Target, an acyl carrier protein: MSETDVVVSPAEIPDLVCTLVRLVAPQKVDKVTPDLRLIGDLGFHSLALAELGFTIEDLFKLEAMTPEVAMSLERVEDIVRLIGGHVEDGSISLPDTFEVNSICARYGASWPAQG

Starting design, a 94-residue minibinder: SSLKEELDEIIESVDDRDAQRSLRRIQARLFDPSGDLLPSAELARPFRLLIEALEELRDEFAESGSADTYARLKERLSEQEAEAERPAREARAR

The two are predicted to dock like this:
């Protein structure tokens, strides 16, 4: 049986991103979907966006986002697309589940979500 | 007072718990557990984001009696942001 340190697959990126967004979002919802808007649907303001941005950058080892890239992220799916693009062009590696859960533990959560 | 201590004071004056958590997240990009600045070439952006976030809250600091602390902190953070940008600015100038 695979251990908890399995590397996240590209197919899991949408679920992982949705989970991270849910944990940071000021508007608490049961399920975040890729079509939701960060500001209009989830209540993100500049502080929460900074928290989300640093969390994403730390987990995926992304270089600091330019203001232009950050402003282009309207919906959760835009984040998914950003990360997917970096994986596709080889500029980042996906984390393992230990790294993901080190982040999630800050919010009292785990990933994948417990049943 | 150290920069981290002034920042801690300002963060504690914020009523919104989610805002406090977000500010602490930015703070974690700047300081080690002992309160010293992290040795990172990438401190400019966390400083800038912190300055912007505190600016959005400035009326709250005035109303709570923290205006002087905020003004002093803003000046110190701006100086640190400028210092953090110097290596990148010098690299581009080569």
């Amino acid at each position: 049986m695979s251990e908890t340190d399995v590397v996240v697959s590209p197919a899991e990126i949408p679920d992982l991103v949705c989970t991270l967004v849910r944990l940071v979002a000021p508007q608490k919802v049961d399920k975040v979907t890729p079509d939701l808007r960060l500001i209009g649907d989830l209540g993100f303001h500049s502080l929460a966006l900074a928290e989300l941005g640093f969390t994403i950058e730390d987990l995926f080892k992304l270089e600091a986002m330019t203001p232009e890239v950050a402003m282009s992220l309207e919906r959760v799916e835009d984040i998914v697309r950003l990360i997917g693009g970096h994986v596709e062009d080889g500029s980042i590696s996906l984390p393992d589940t230990f790294e993901v859960n080190s982040i999630c533990a800050r919010y009292g959560a785990s990933w994948p979500a417990q049943g | 007072s150290s920069l981290k201590e002034e920042l801690d004071e300002i963060i504690e004056s914020v009523d919104d718990r989610d805002a406090q958590r977000s500010l602490r997240r930015i703070q974690a990009r700047l300081f080690d557990p002992s309160g010293d600045l992290l040795p990172s070439a990438e401190l400019a952006r966390p400083f800038r984001l912190l300055i912007e976030a505190l600016e959005e809250l400035r009326d709250e600091f005035a109303e709570s009696g923290s205006a002087d602390t905020y003004a002093r902190l803003k000046e110190r953070l701006s100086e640190q942001e400028a210092e953090a940008e110097r290596p990148a600015r010098e690299a581009r100038a080569r």

The site is a mostly helical face of the target, where L47, A50 and F54 form a hydrophobic strip beside the acidic E51, E57 and D58. Target loops add P26, K28, H45, A64 and M65. The binder meets this face with helices 2 and 3. At the start, its S22, L23 and A53 rest against target L47, while its I26, P46 and L49 gather around target F54. Binder R21, R25, R29 and R45 form salt bridges with the acidic residues, and S22 hydrogen-bonds to target E51.

All structures and binding effects here are computed, not measured in a lab. Each round mutates the binder and compares the result with the baseline, meaning the best design so far.

Round 1 pairs L23A with E42K, and in the prediction this seems to help binding. Position 23 in helix 2 keeps its contact with target L47 despite the smaller side chain. Position 42, in a loop, has no lasting target contact as either glutamate or lysine. The binder shifts on the site: its R25 gains a salt bridge to target E51, A53 reaches target S46, and R45 comes off target F54. Less bulk may let the helix settle differently, and the charge reversal may suit an acidic surface, but the two effects can't be separated. Both mutations enter the baseline.

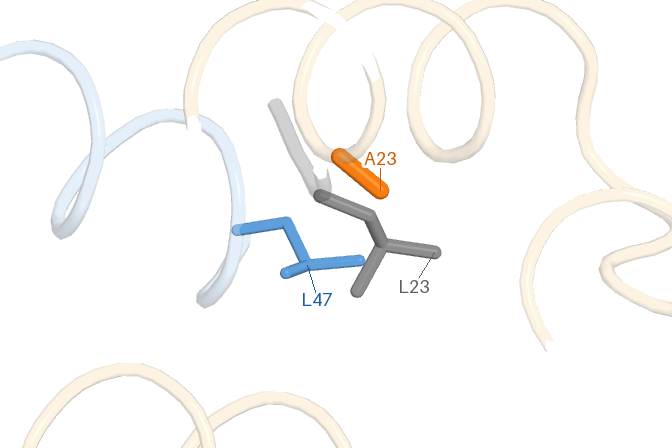
L23A beside target L47, with the old side chain in gray, the new one in orange and the target in blue. In every panel, a dashed line is a polar contact in that particular model; the text goes by what most predictions agree on, which may be fewer bonds.

Round 2 tries S22T with E56D, and the likely effect, as modelled, is much weaker binding. In the baseline, S22 in helix 2 touches target L47 and hydrogen-bonds to target E51, while E56 in helix 3 hydrogen-bonds to target S46. The variant can't be placed reliably, so there are no new contacts to inspect. Both changes look conservative, but threonine adds a methyl close to the backbone and aspartate shortens the reach, and either could upset a hydrogen bond. Neither is kept.

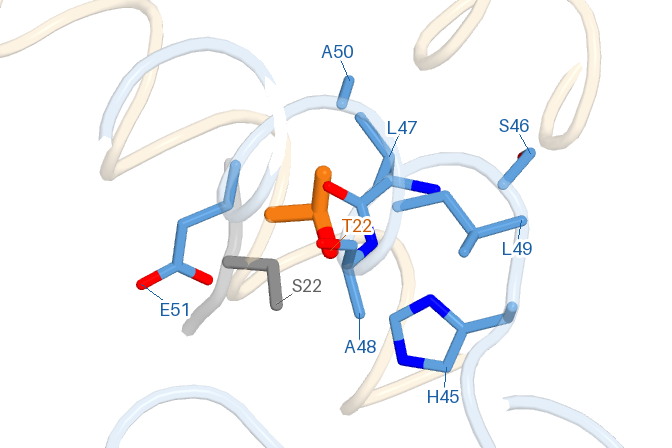
S22T laid onto the earlier design's pose, near target S46, L47 and E51.

Round 3 combines S22Q and R45T, and the predicted outcome for target engagement is a large loss. Binder R45, in helix 3, has been making a salt bridge to target E57 and a hydrogen bond to the backbone of target M65. Threonine has neither its charge nor its length, and glutamine may be too long for the serine's spot beside target L47 and E51. With no dependable model of the new complex, both remain suspects. The baseline stays.

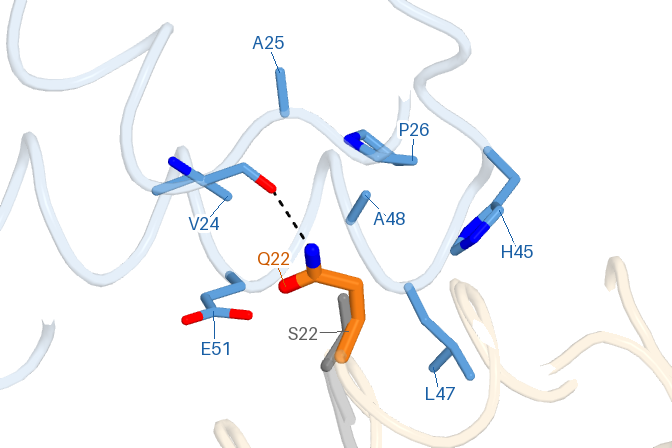
S22Q with surrounding target residues, including P26, H45, L47 and E51.

If we introduce S22A and R45T in round 4, we see far looser predicted binding. Again the binder has no well-defined position. Crowding at position 22 is an unlikely explanation with alanine, but it does remove the hydroxyl that bonds to target E51. Since this round shares R45T with the previous one, losing the salt bridge to target E57 could account for both results. The pair is dropped.

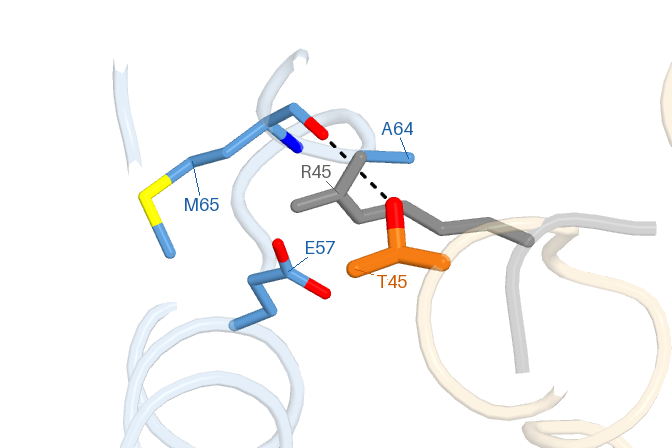
R45T next to target E57, A64 and M65.

For round 5's I26E and L50F, computed binding to the target is much lower. Binder I26, in helix 2, sits in the middle of the site against target A50, E51 and F54, whereas L50 in helix 3 only grazes target L47. No trustworthy pose emerges. A glutamate at 26 would put a negative charge against hydrophobic surface and beside another acid, which is a plausible cause, though the larger ring at 50 may contribute. Neither carries forward.

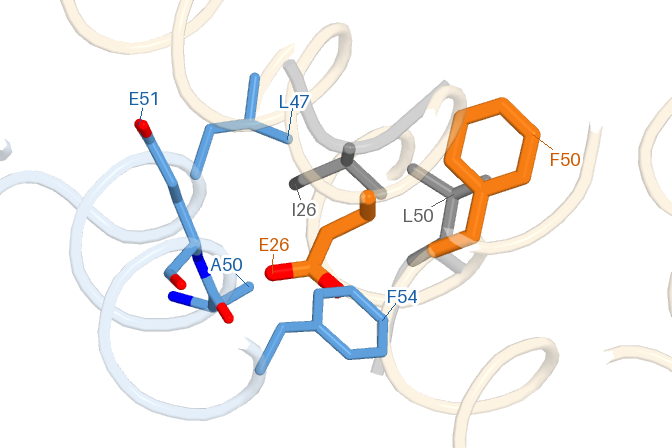
I26E and L50F overlaid on the earlier pose, with target L47, A50, E51 and F54.

Round 6, L50I alone: predicted binding deteriorates sharply versus the baseline. The variant has no reliable placement, and the leucine's marginal contact with target L47 doesn't explain so large a drop. Isoleucine branches closer to the backbone and is less favorable in a helix, so it may disturb the binder's own packing. L50 stays.

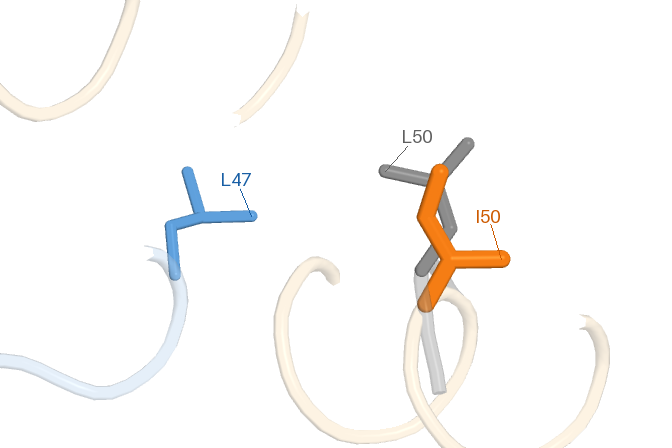
L50I near target L47.

Round 7 makes the single mutation L49A, which seems to help binding in the model. In the baseline this helix 3 leucine only brushes target F54, yet the smaller alanine packs against it. Binder R45 also regains target F54, and I26 picks up target L47. In exchange, binder A23, I26 and A53 lose touch with target L47, A50 and S46, respectively. A reasonable reading is that trimming the side chain lets helix 3 fit more comfortably around the aromatic ring. L49A joins the baseline.

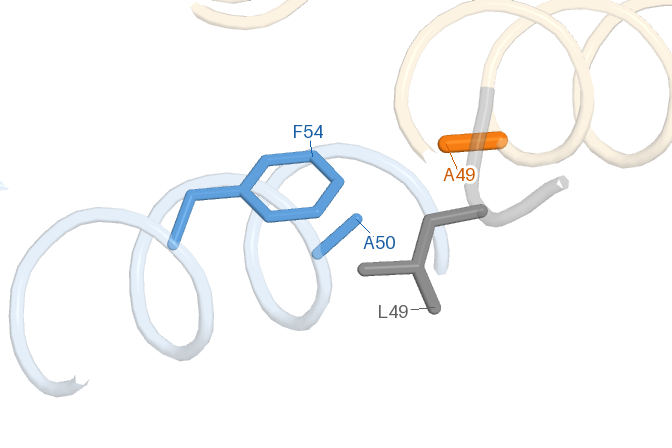
L49A with target A50 and F54.

Round 8 brings R25M and R45Y, whose expected effect is that binding gets far weaker. Binder R25, in helix 2, has a salt bridge to target E51 and leans on target Y107. R45 now lies along target F54 and A64 while pairing with target E57. Methionine and tyrosine offer packing surface but can't replace either salt bridge, which may be why the prediction finds no convincing complex. Both arginines stay in the baseline.

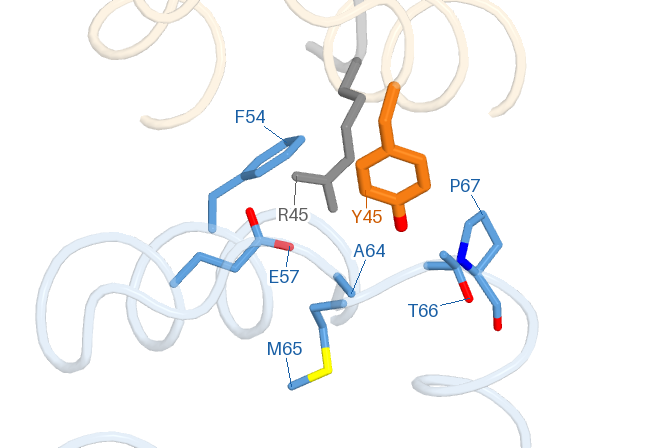
R45Y among target residues including F54, E57, A64 and M65.

In round 9, the computed outcome of D18L plus R45I is a large loss of engagement. Binder D18, in helix 2, has been resting against P26 in a target loop. The new contacts are unknown because the pose is uncertain. Isoleucine at 45 is hydrophobic, like the arginine's stem, but has no charged tip for target E57. That fits the earlier losses involving R45, although D18L could also be at fault. Both are discarded.

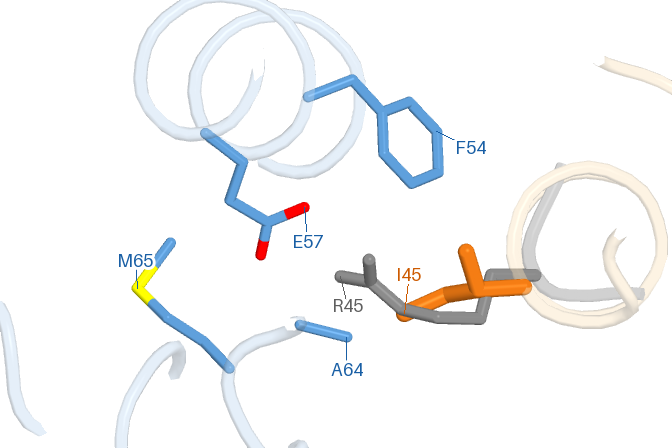
R45I laid onto the earlier pose, beside target F54, E57, A64 and M65.

If we make A19M and R45F in round 10, the model gives much looser binding. Binder A19, in helix 2, is just within reach of target H45 and L47, and the variant's placement is too doubtful to show whether methionine fills that gap. Phenylalanine at 45 could in principle stack with target F54, but it too gives up the salt bridge to target E57. The baseline is unchanged.

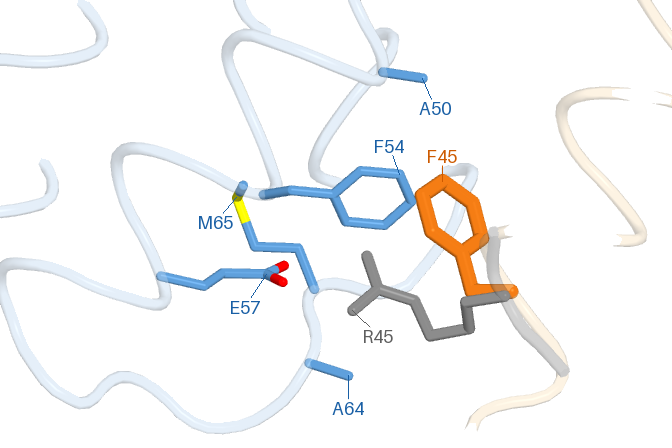
R45F superimposed on the earlier pose, near target F54, E57 and M65.

For R25Y with A49P in round 11, predicted binding is far lower. Tyrosine removes the charge that binder R25 offers target E51. Proline replaces the alanine lying against target F54 and, lacking a backbone NH, could distort helix 3 just where it meets the site. No credible pose is available to tell these explanations apart, and neither mutation is kept.

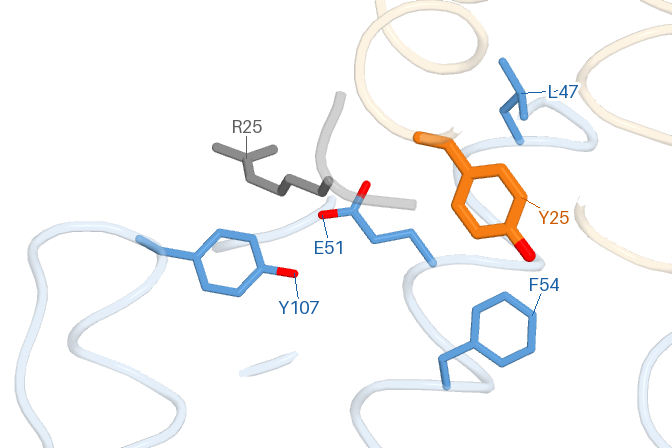
R25Y laid onto the earlier pose, with target L47, E51, F54 and Y107.

Round 12, I11F: modelled binding holds about steady versus the baseline. The isoleucine, in helix 1, has no persistent contact with the target, while the longer phenylalanine reaches target L47. That leucine is already contacted by binder S22 and I26, so perhaps there is little to gain from this direction. An added contact isn't automatically an improvement, and the baseline keeps I11.

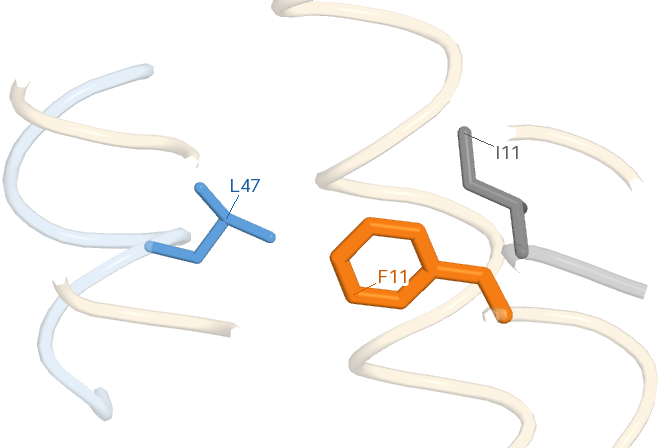
I11F and target L47.

Round 13 tests L37P, which seems to hurt predicted binding badly. Binder L37 is a loop residue with no regular target partner, yet the variant no longer docks convincingly. Interface contacts don't explain this. Proline may restrict the loop in a way that misaligns helices 2 and 3, or the leucine may support the fold. L37 is retained.

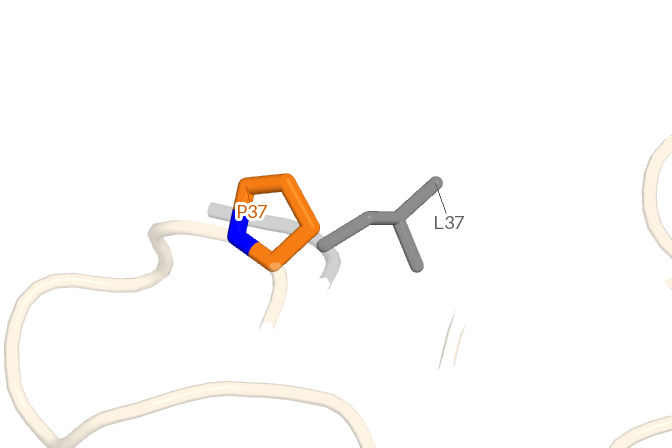
L37P overlaid on the earlier pose, with no target residue close enough to draw.

Round 14 combines R21Y and S22A, and the likely effect, by computation, is much weaker binding. Binder R21, in helix 2, sits close to the similarly charged target K28, so a neutral residue could remove some repulsion. But tyrosine brings a bulky ring, and alanine at 22 can't hydrogen-bond to target E51. The new pose is unresolved. This loss involves S22 with R45 intact, which adds to the case for the serine without isolating it. Both mutations are dropped.

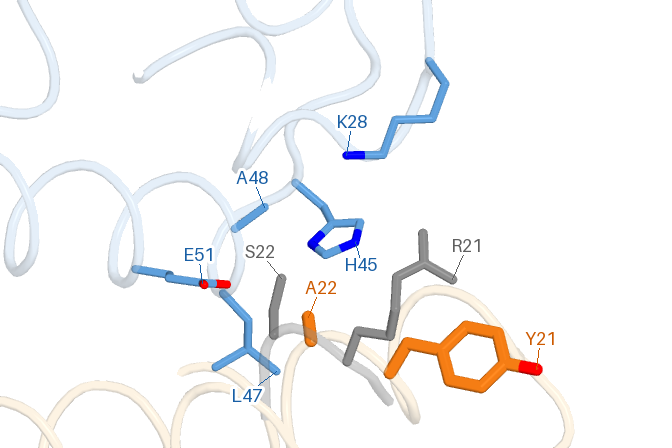
S22A and R21Y near target K28, H45, L47 and E51.

In round 15, the predicted outcome of D18L with I26Y is a heavy loss of engagement. Binder I26 is by now nestled against target L47 and F54, where tyrosine may simply be too large. Leucine at 18 would also remove a polar group beside target P26. The variant has no reliable bound structure, and D18L has appeared in a losing pair before, so the blame can't be assigned. The baseline stands.

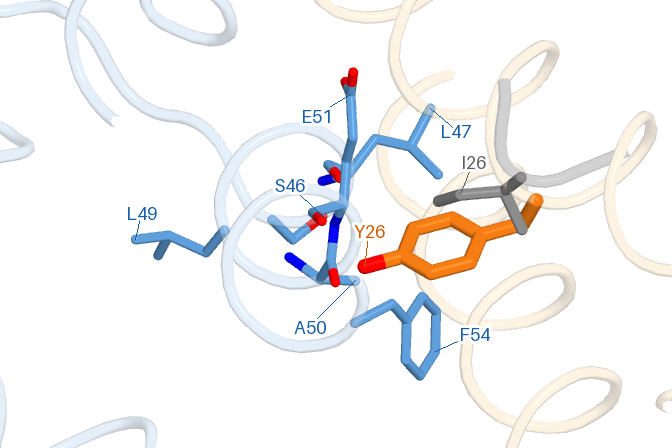
I26Y laid onto the earlier pose, facing target L47, A50, E51 and F54.

If we introduce D18S by itself in round 16, we see much tighter predicted binding. Serine keeps the aspartate's contact with target P26 and adds a hydrogen bond to target H45. Its short hydroxyl side chain appears well placed for the histidine, and shedding a negative charge may also help against an acidic target. As the only mutation, D18S gets the credit, and it enters the baseline.

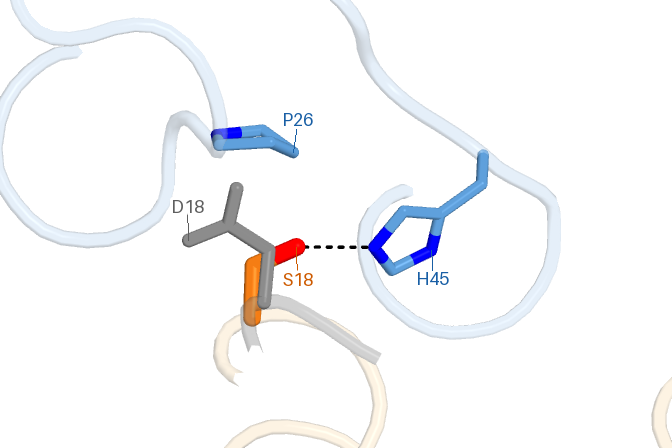
D18S beside target P26 and H45.

For S18N and R45L in round 17, expected binding to the target is much lower. Asparagine can form hydrogen bonds, but its geometry may not reproduce the serine's bond to target H45. Leucine at 45 might still cover target F54 and A64, though it can't pair with target E57. The pose is too uncertain to check either idea, and the baseline keeps S18 and R45.

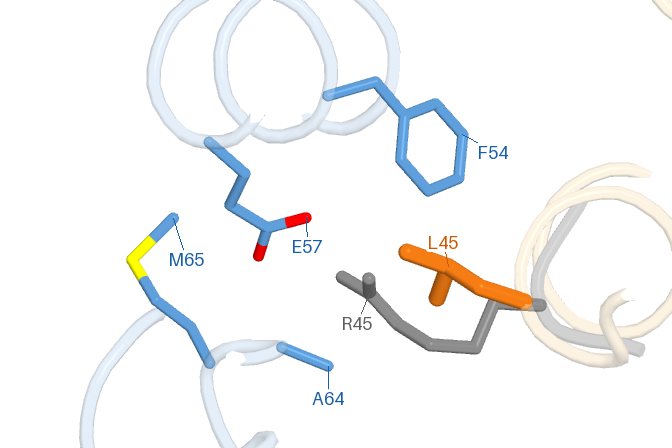
R45L superimposed on the earlier pose, with target F54, E57, A64 and M65.

Round 18, A19L with R25A: predicted binding improves over the baseline. Leucine at 19 turns a glancing approach to target H45 and L47 into proper packing. Alanine at 25 still touches target E51 but gives up the salt bridge and the contact with target Y107, while binder I26 recovers target A50. The leucine filling a gap is an appealing explanation, though neither mutation is tested alone. The R25 salt bridge is evidently dispensable here, so the losses with R25M and R25Y may reflect their partner mutations or a poor fit of those side chains. Both mutations are carried forward.

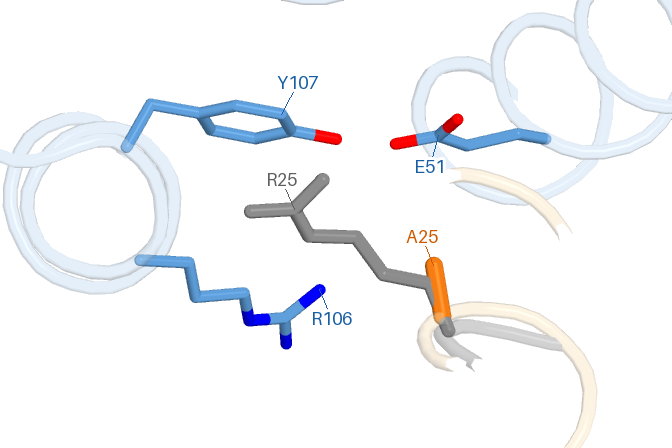
R25A with target E51, R106 and Y107.

Round 19 pairs Q27A with P46M, and in the model this seems to hurt binding a great deal. Position 27 in helix 2 has no stable target contact before or after. Methionine at 46, in helix 3, lies against target F54 as the proline did. Elsewhere, binder K42 gains a salt bridge to target D58, and A49 restores a contact with target F54 that has lapsed in the baseline. However, binder S18 comes away from target P26, and I26 loses target A50 and F54. The longer methionine may displace I26, or losing the glutamine may unsettle helix 2. Neither is kept.

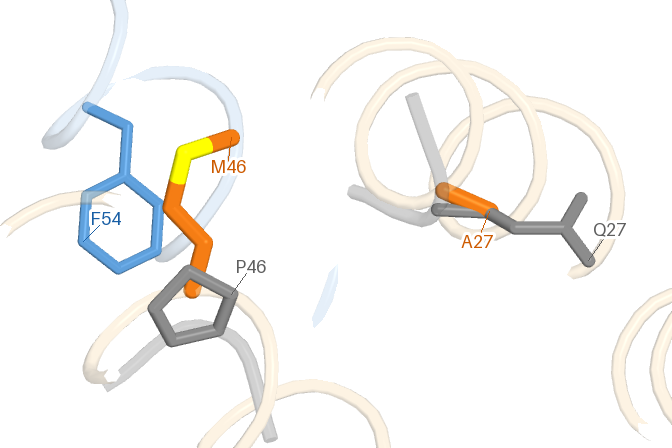
P46M and Q27A, shown with target F54.

The best design overall is the round 18 baseline, which carries D18S, A19L, L23A, R25A, E42K and L49A. It is predicted to bind far better than the start, with a confidently modelled interface.

Its sequence: SSLKEELDEIIESVDDRSLQRSARAIQARLFDPSGDLLPSAKLARPFRALIEALEELRDEFAESGSADTYARLKERLSEQEAEAERPAREARAR

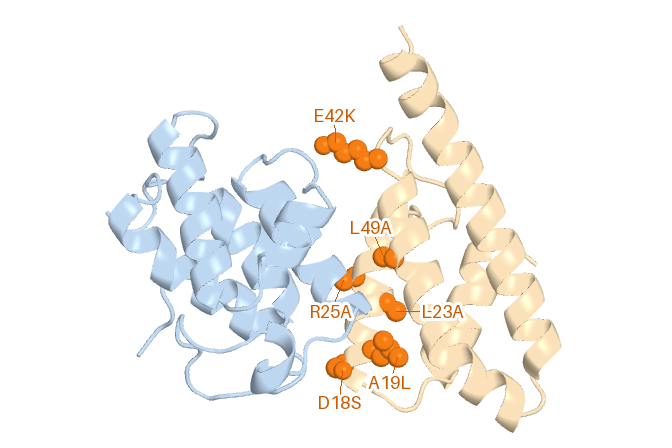
The whole final complex, with the target in pale blue, the binder in pale orange and side chains that differ from the start as orange spheres.

For this target, the predictions favor a closely fitted hydrophobic center with polar contacts around it. Binder I26 supplies a medium-sized aliphatic side chain across target L47, A50 and F54. Binder L19 covers target H45 and L47, A53 adds to the packing on L47, and P46 meets target F54. Alanine is preferred to leucine at binder position 49 and is well accommodated at 23 and 25.

Around that center, the models favor small hydroxyl side chains at binder positions 18 and 22, bonding to target H45 and E51, with binder E56 reaching target S46. Long positive side chains serve the acidic residues: binder R21, R29 and R45 pair with target E51, D58 and E57, respectively, and R21 also bonds to the backbone of target L23 and V24. The evidence for S18 is direct. Every replacement of S22, I26 or R45 comes with a large predicted loss, but always alongside another mutation.

On that evidence, the predictions argue against removing the charge at binder position 45, replacing the serine at 22, or putting an acid or a large ring at 26, and they suggest caution with methionine at 46 or proline at 49. They also disfavor L50I and L37P, a reminder that residues with little or no target contact can still matter greatly to predicted binding.